Researcher: What surface of the target does this binder cover? The target is a methyltransferase type 11 domain-containing protein, and the design is a 63-residue minibinder.

Target sequence: MGIFSHKFLQGREMKKFLHVGCGPKNKEQTTVVFNSDEWEEVRLDIDESVKPDIIASLNDLSVIEDGSYDAIFSSHNIEHLFPHEVDIALKEFNRVLNKNGYLLITCPDLKAVAKFVAEDKLLDILYESPAGPITPLDVLFGHRASLQQGNLYMAHKCGFTRSVLLGLMSTAGFKALTGAERPNTFDLWAIGTKNDELLPADTADMLKEHLNITDDTNVTYD

Starting binder: MTEEELERRFLEQLEKLERRREAGDLTPREYEGFVRNAVEDYEALLRWIRAAERARRRGRRRR

Here is the predicted structure of the unmutated complex.
Amino acid sequence: MGIFSHKFLQGREMKKFLHVGCGPKNKEQTTVVFNSDEWEEVRLDIDESVKPDIIASLNDLSVIEDGSYDAIFSSHNIEHLFPHEVDIALKEFNRVLNKNGYLLITCPDLKAVAKFVAEDKLLDILYESPAGPITPLDVLFGHRASLQQGNLYMAHKCGFTRSVLLGLMSTAGFKALTGAERPNTFDLWAIGTKNDELLPADTADMLKEHLNITDDTNVTYD
Amino acid sequence: MTEEELERRFLEQLEKLERRREAGDLTPREYEGFVRNAVEDYEALLRWIRAAERARRRGRRRR
């Protein structure tokens, strides 16, 4: 019994995405696109206590075959790697995607937060989250409440701007790059495709769909 | 990627966006937003390419 039998039980081929650094989250806590009948989620995390489908570090995905995924979702995960590990992870993301696959990635926006630090507002509240108020200190070094509770995986070891994120993705071989900065949550989103048949206008449409934006004039999200 | 390749893909993107606007596939507000974001991505990648080139030039001088 091969993987083909499961894919064809519904009379059409399902797409599969790798949710890297998933933590306790499931498909419905990703994007409106991935939270649909068309997508099968495979959860990957280094922390076995969150019961992922695959226990692995982002810098060693050798258990995963080349070209085996239609998409990768990496949400607030790469900032927990050292800079040299980010390069390794992005190359592995590229390897495991099939020819038509894409990476959807999000992380904190260091440039946006650094403006507050420059004004001596390190502890000012930037926004409210389900986990409580978030300050520049939390964005820079990791969520303090989580760290205090012993979740040391939450420590930040690297930071990103739009230029650095897109540049690292380009260096790792991703094409059709589109980025977005969300001013109200101080995070970066980016899409990159494995092949170069799409244009950034196409991935901008995809990003708009993932974020469920119906009326905006840009990809800046409030 | 090179600056020349980046510019070529940026211009292709703008042409595609303009064709969508002319075809009525984008409202004027949507078009303006996509163009603004395309410019921001272009400038971000250009900064990356130039920074990487500066680092390579410094490395060659030190050797």

Modeller: It covers a patch of helices with a short strand and loops beside them. The binder's first helix lies along the target's L198 to D205, while its second crosses the strand at T178 and G179 and the helix bearing R162 and L166. All structures and binding effects here are computed, and only experiments could confirm them.

Researcher: With the starting design as the incumbent, what do the binder replacements R36→E and D41→A do?

Modeller: They are predicted to be severely damaging. The binder's R36 has no steady partner, but its D41 forms a salt bridge with the target's R162, rests against L166 and T178, and hydrogen bonds to the G179 backbone. Alanine's methyl group cannot make those polar links, a plausible cause, although the variant cannot be placed reliably enough to read new contacts.

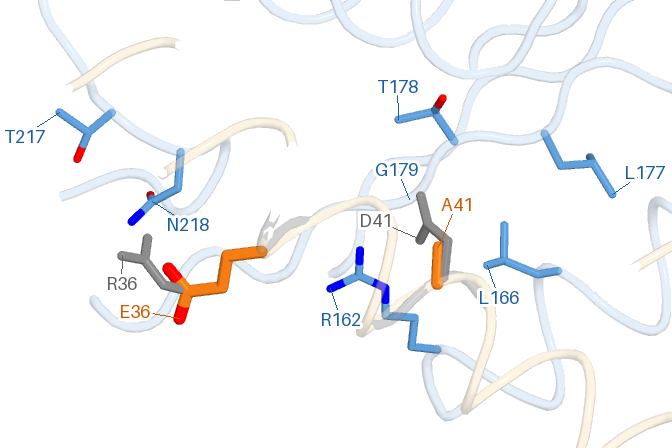
D41→A and R36→E are overlaid on the incumbent's pose near target R162, T178 and G179, with old side chains gray, new ones orange and target residues blue. Each close-up shows one of several predicted models, with close polar atoms joined by dashes; some don't hold up in repeat predictions, and the text doesn't count them.

Researcher: What about Q13→G with E40→D?

Modeller: That variant is expected to be a much weaker binder. In the incumbent, Q13 lies against target P200 and A201, and E40 pairs with target R162. Glycine removes a side chain and tends to loosen helices, while aspartate keeps the charge with less reach. Either could explain why no dependable pose emerges.

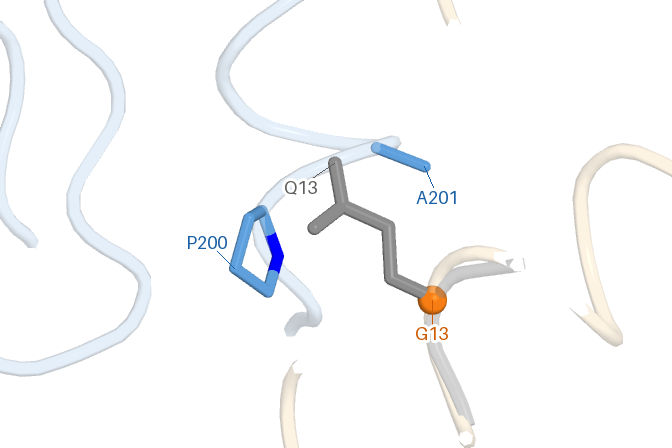
Q13→G is overlaid on the incumbent's pose beside target P200 and A201.

Researcher: How does R9→V with R36→S fare?

Modeller: The pair is predicted to be tolerated, ranking about level with the incumbent, which stays. Valine trades the binder's R9 hydrogen bond to the target's L198 backbone for a nonpolar contact with P200, perhaps an even exchange. Binder position 36 has no lasting contact with either side chain.

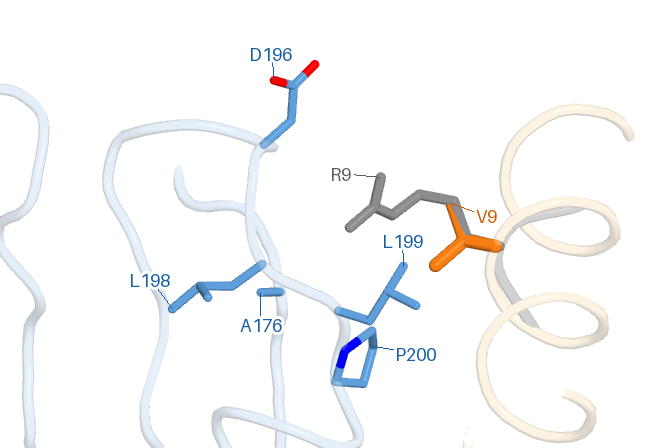
R9→V is shown with target L198, L199 and P200.

Researcher: And N37→I together with D41→A?

Modeller: It is far inferior by the score. The binder's N37 hydrogen bonds to target R162 and the G179 backbone, partners it shares with D41 a helical turn away. Making both side chains nonpolar probably dismantles this network, and the binder's placement becomes uncertain.

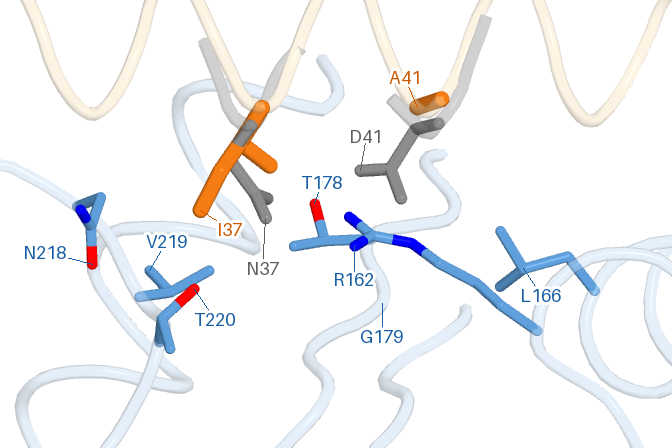
N37→I and D41→A are drawn on the incumbent's pose near target R162, T178 and G179.

Researcher: What happens with K16→V and N37→Y?

Modeller: A much weaker binder is expected. The incumbent's K16 leans on target L199 and forms a salt bridge with D202. Valine lacks that charge, and tyrosine may be too bulky for asparagine's place beside the strand. With no trustworthy pose, both explanations remain inferences.

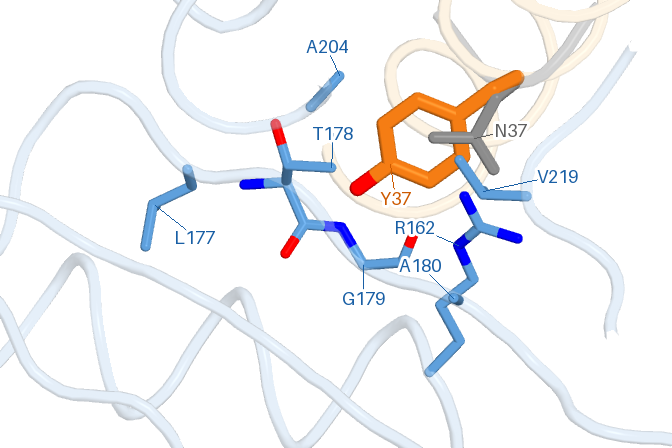
N37→Y is drawn on the incumbent's pose near target R162, T178 and G179.

Researcher: The next step combines D41→T and A44→Q. How does it compare?

Modeller: It is inferior by the score. The binder's T41 hydrogen bonds to target R162 but gives up the salt bridge and the strand contacts. Its Q44 still sits against target R162 and S163, gaining a hydrogen bond to the former while losing alanine's backbone bond to the latter. The binder also shifts: its R8 pairs with target E197, while its R9 and Q13 leave their former partners. Neutral hydrogen bonds seem a poor substitute for the original arrangement.

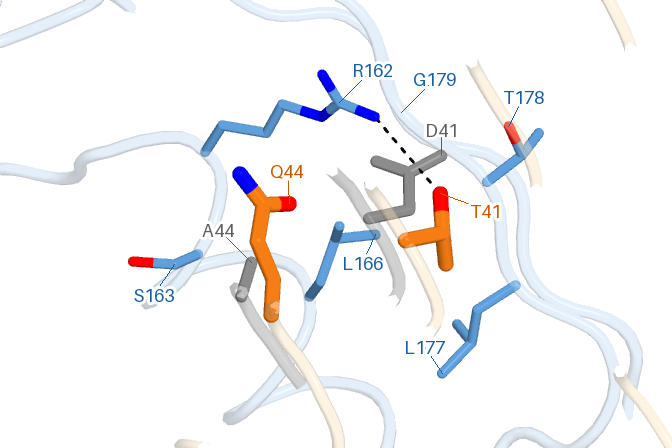
D41→T and A44→Q are shown with target R162, S163, L166 and G179.

Researcher: What of D41→Y with W48→M?

Modeller: This step is predicted to be highly damaging. The binder's W48 spreads over target V164, G167 and L168 and hydrogen bonds to the G167 backbone. Methionine has neither the broad ring nor its donor, and tyrosine removes the charge facing target R162. No convincing complex results, and the two effects cannot be separated.

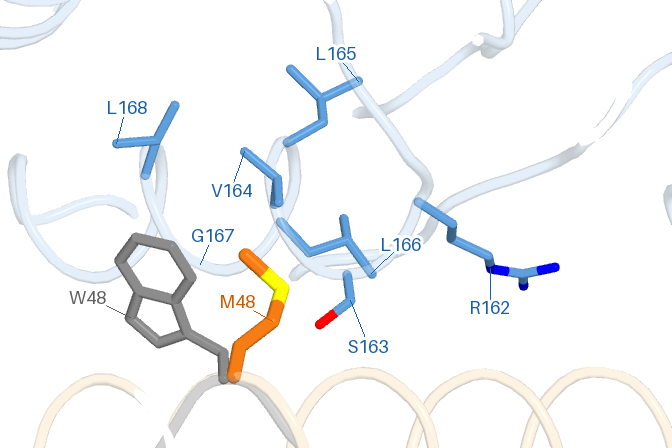
W48→M is overlaid on the incumbent's pose near target V164, G167 and L168.

Researcher: And if the replacements are R36→I and D41→H?

Modeller: The variant is far inferior by the score, and its position on the target is unresolved. Since binder R36 has no steady contact to lose, suspicion falls on histidine, which is larger than aspartate and offers target R162 no negative charge.

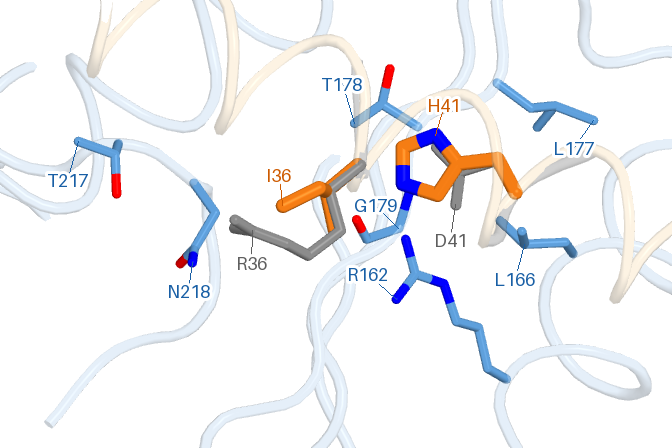
D41→H and R36→I are drawn on the incumbent's pose near target R162, L166 and T178.

Researcher: How do E12→R and N37→D turn out?

Modeller: They are expected to give a much weaker binder, with no reliable pose. The incumbent's E12 touches target L199, and arginine reverses its charge. Aspartate resembles the binder's N37 in shape, but its side chain cannot donate a hydrogen bond, which may matter beside the target's strand. Neither replacement can be blamed alone.

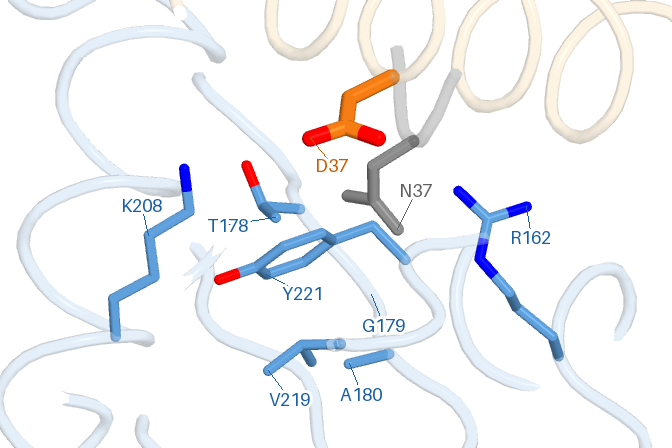
N37→D is shown with target R162, T178 and G179.

Researcher: What does E30→N with D41→K give?

Modeller: The combination is predicted to be very damaging. Asparagine cannot keep the binder's E30 salt bridge to target K208, and lysine would bring a positive charge up to target R162. Repulsion is a reasonable guess, though the modelled complex is too uncertain to show it.

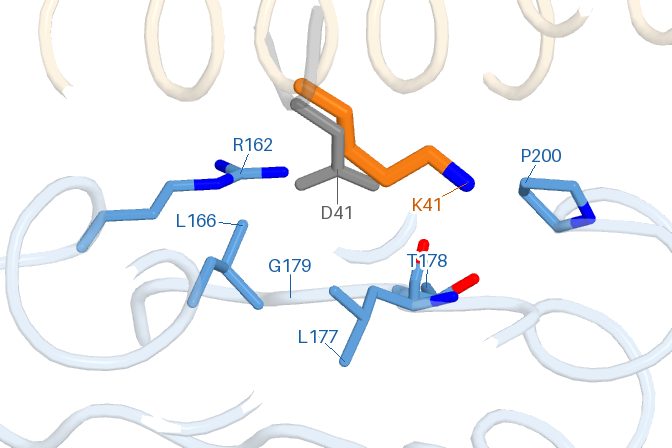
D41→K is overlaid on the incumbent's pose near target R162, L166 and G179.

Researcher: And N37→R with L45→N?

Modeller: By the score, that design is far inferior. Arginine would put a long, positive side chain where the binder's N37 bonds to target R162. Meanwhile, asparagine would weaken the greasy contact that binder L45 makes with target L166 and L177. Both may contribute, and no clear binding arrangement is predicted.

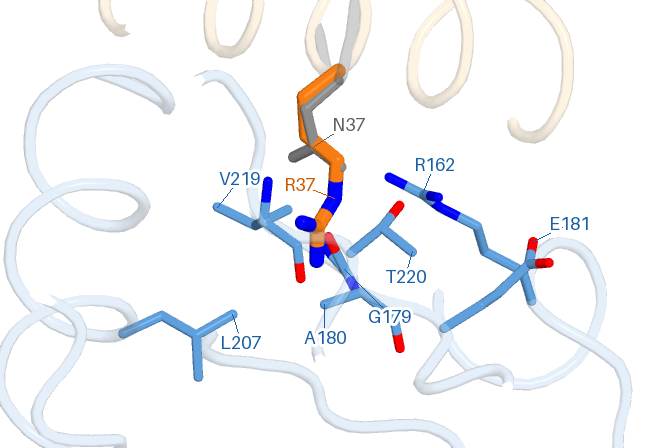
N37→R is drawn on the incumbent's pose near target R162, G179 and E181.

Researcher: What comes of Q13→S with A52→R?

Modeller: This is expected to be a much stronger binder, and it becomes the incumbent with both replacements. Where glutamine rests on target P200 and A201, the shorter serine hydrogen bonds to the A201 backbone. Arginine reaches target T171 for a hydrogen bond where alanine has no steady contact. Elsewhere, binder F34 meets target D205, and binder E40 is no longer close to the like charge of target E181. Added polar links on both helices may explain the gain, but their shares are unknown.

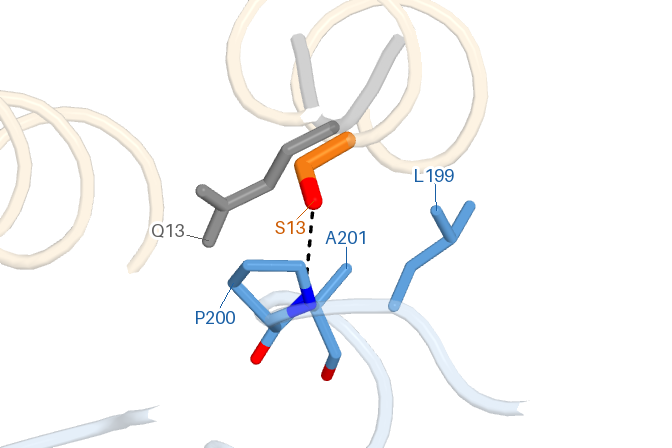
Q13→S is shown with target L199, P200 and A201.

Researcher: From that incumbent, what do S13→G and K16→R do?

Modeller: They are predicted to be damaging, so neither is kept. Glycine loses the bond to the target's A201 backbone and only grazes L199 and A201. Arginine preserves the salt bridge to target D202 and adds contact with L199, making glycine the likelier cause. Binder T27 gains a hydrogen bond to target D216, but binder E40 again approaches target E181.

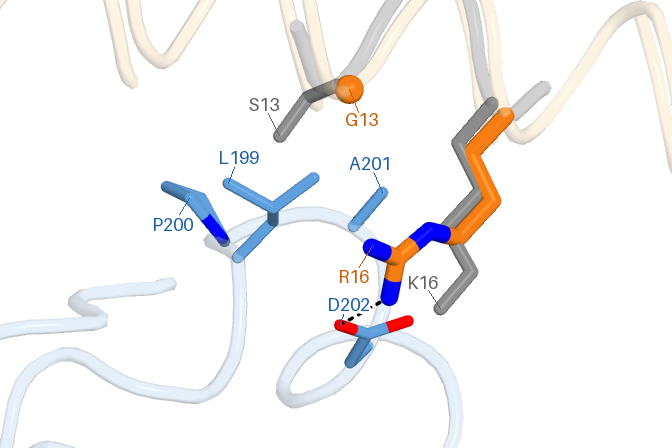
K16→R and S13→G are shown with target L199, A201 and D202.

Researcher: How about G33→P and R63→H?

Modeller: The result is inferior by the score, and the incumbent stands. Unlike glycine, proline nestles against target L211 and I213, while binder position 63 stays without a steady partner. However, binder R20 loses its salt bridge to target D205, and binder F34 exchanges target D205 for L207. Proline may distort the second helix enough to outweigh its added contacts.

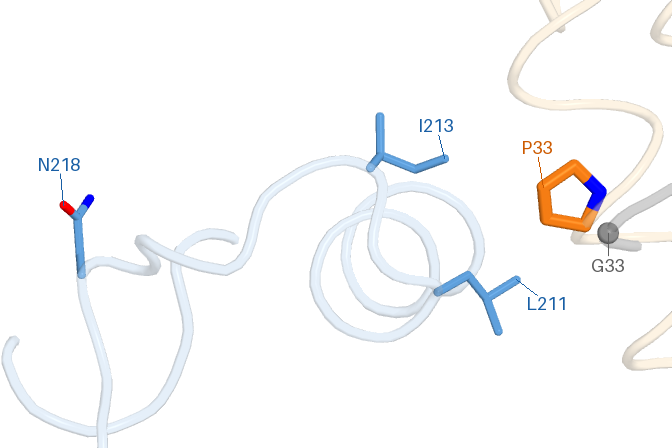
G33→P is shown with target L211, I213 and N218.

Researcher: What is the effect of R20→M with G33→E?

Modeller: The pair is predicted to be advantageous, and both enter the incumbent. Methionine gives up the salt bridge to target D205 and finds no regular partner, but glutamate forms one with target K208. Binder R9 also settles against target D196 and L199. Glutamate's charge and its greater helix preference than glycine could explain the gain, although no variant isolates it.

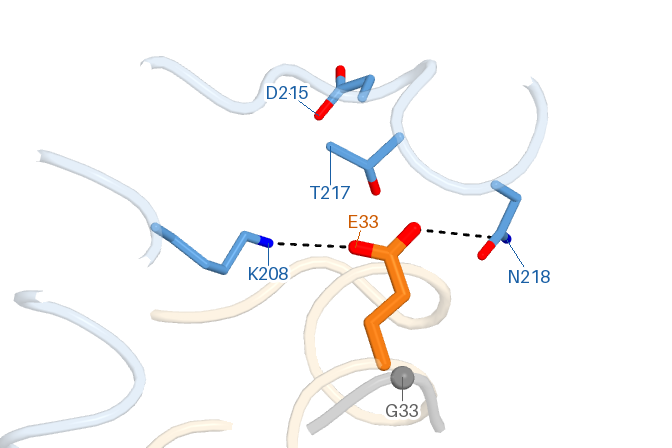
G33→E is shown with target K208, D215, T217 and N218.

Researcher: Which design ranks best overall?

Modeller: The one carrying Q13→S, R20→M, G33→E and A52→R. It is far superior to the start by the score, and its interface is predicted with confidence.

Final binder: MTEEELERRFLESLEKLERMREAGDLTPREYEEFVRNAVEDYEALLRWIRARERARRRGRRRR

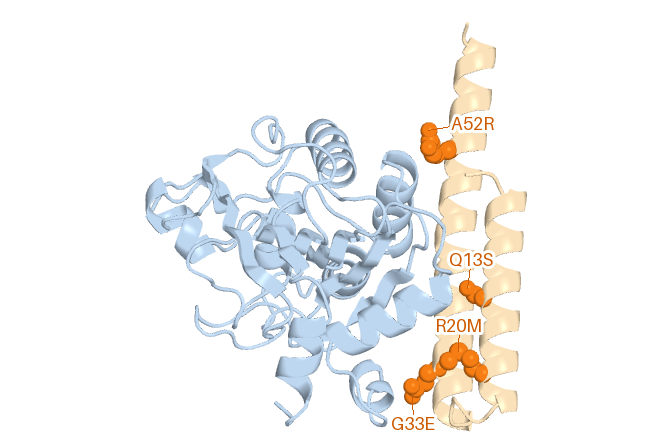
The whole final complex shows the target in pale blue and the binder in pale orange, with side chains that differ from the start as orange spheres.

Researcher: So what does this target want from a binder?

Modeller: The predictions favor a polar core on the second helix, with an amide at N37 and carboxylates at E40 and D41 gathered around target R162. The binder's N37 and D41 also hydrogen bond to the target's strand. Beside them, the binder's small A44, aliphatic L45 and aromatic W48 cover the target's helix from R162 to L168, along with L177. Every variant altering these positions ranks lower, though always with two replacements at once.

Around that core, they favor a small hydrogen-bonding side chain at binder position 13 for the target's A201 backbone, a positive one at 16 for D202, an acidic one at 33 for K208 and a long donor at 52 for T171. Binder F34 supplies a ring against target A204, D205 and K208, while binder positions 9, 20 and 36 appear more forgiving. The predictions argue against glycine at 13, proline at 33, trimming the nonpolar side chains at 45 and 48 and, most consistently, giving up the asparagine at 37 or the aspartate at 41.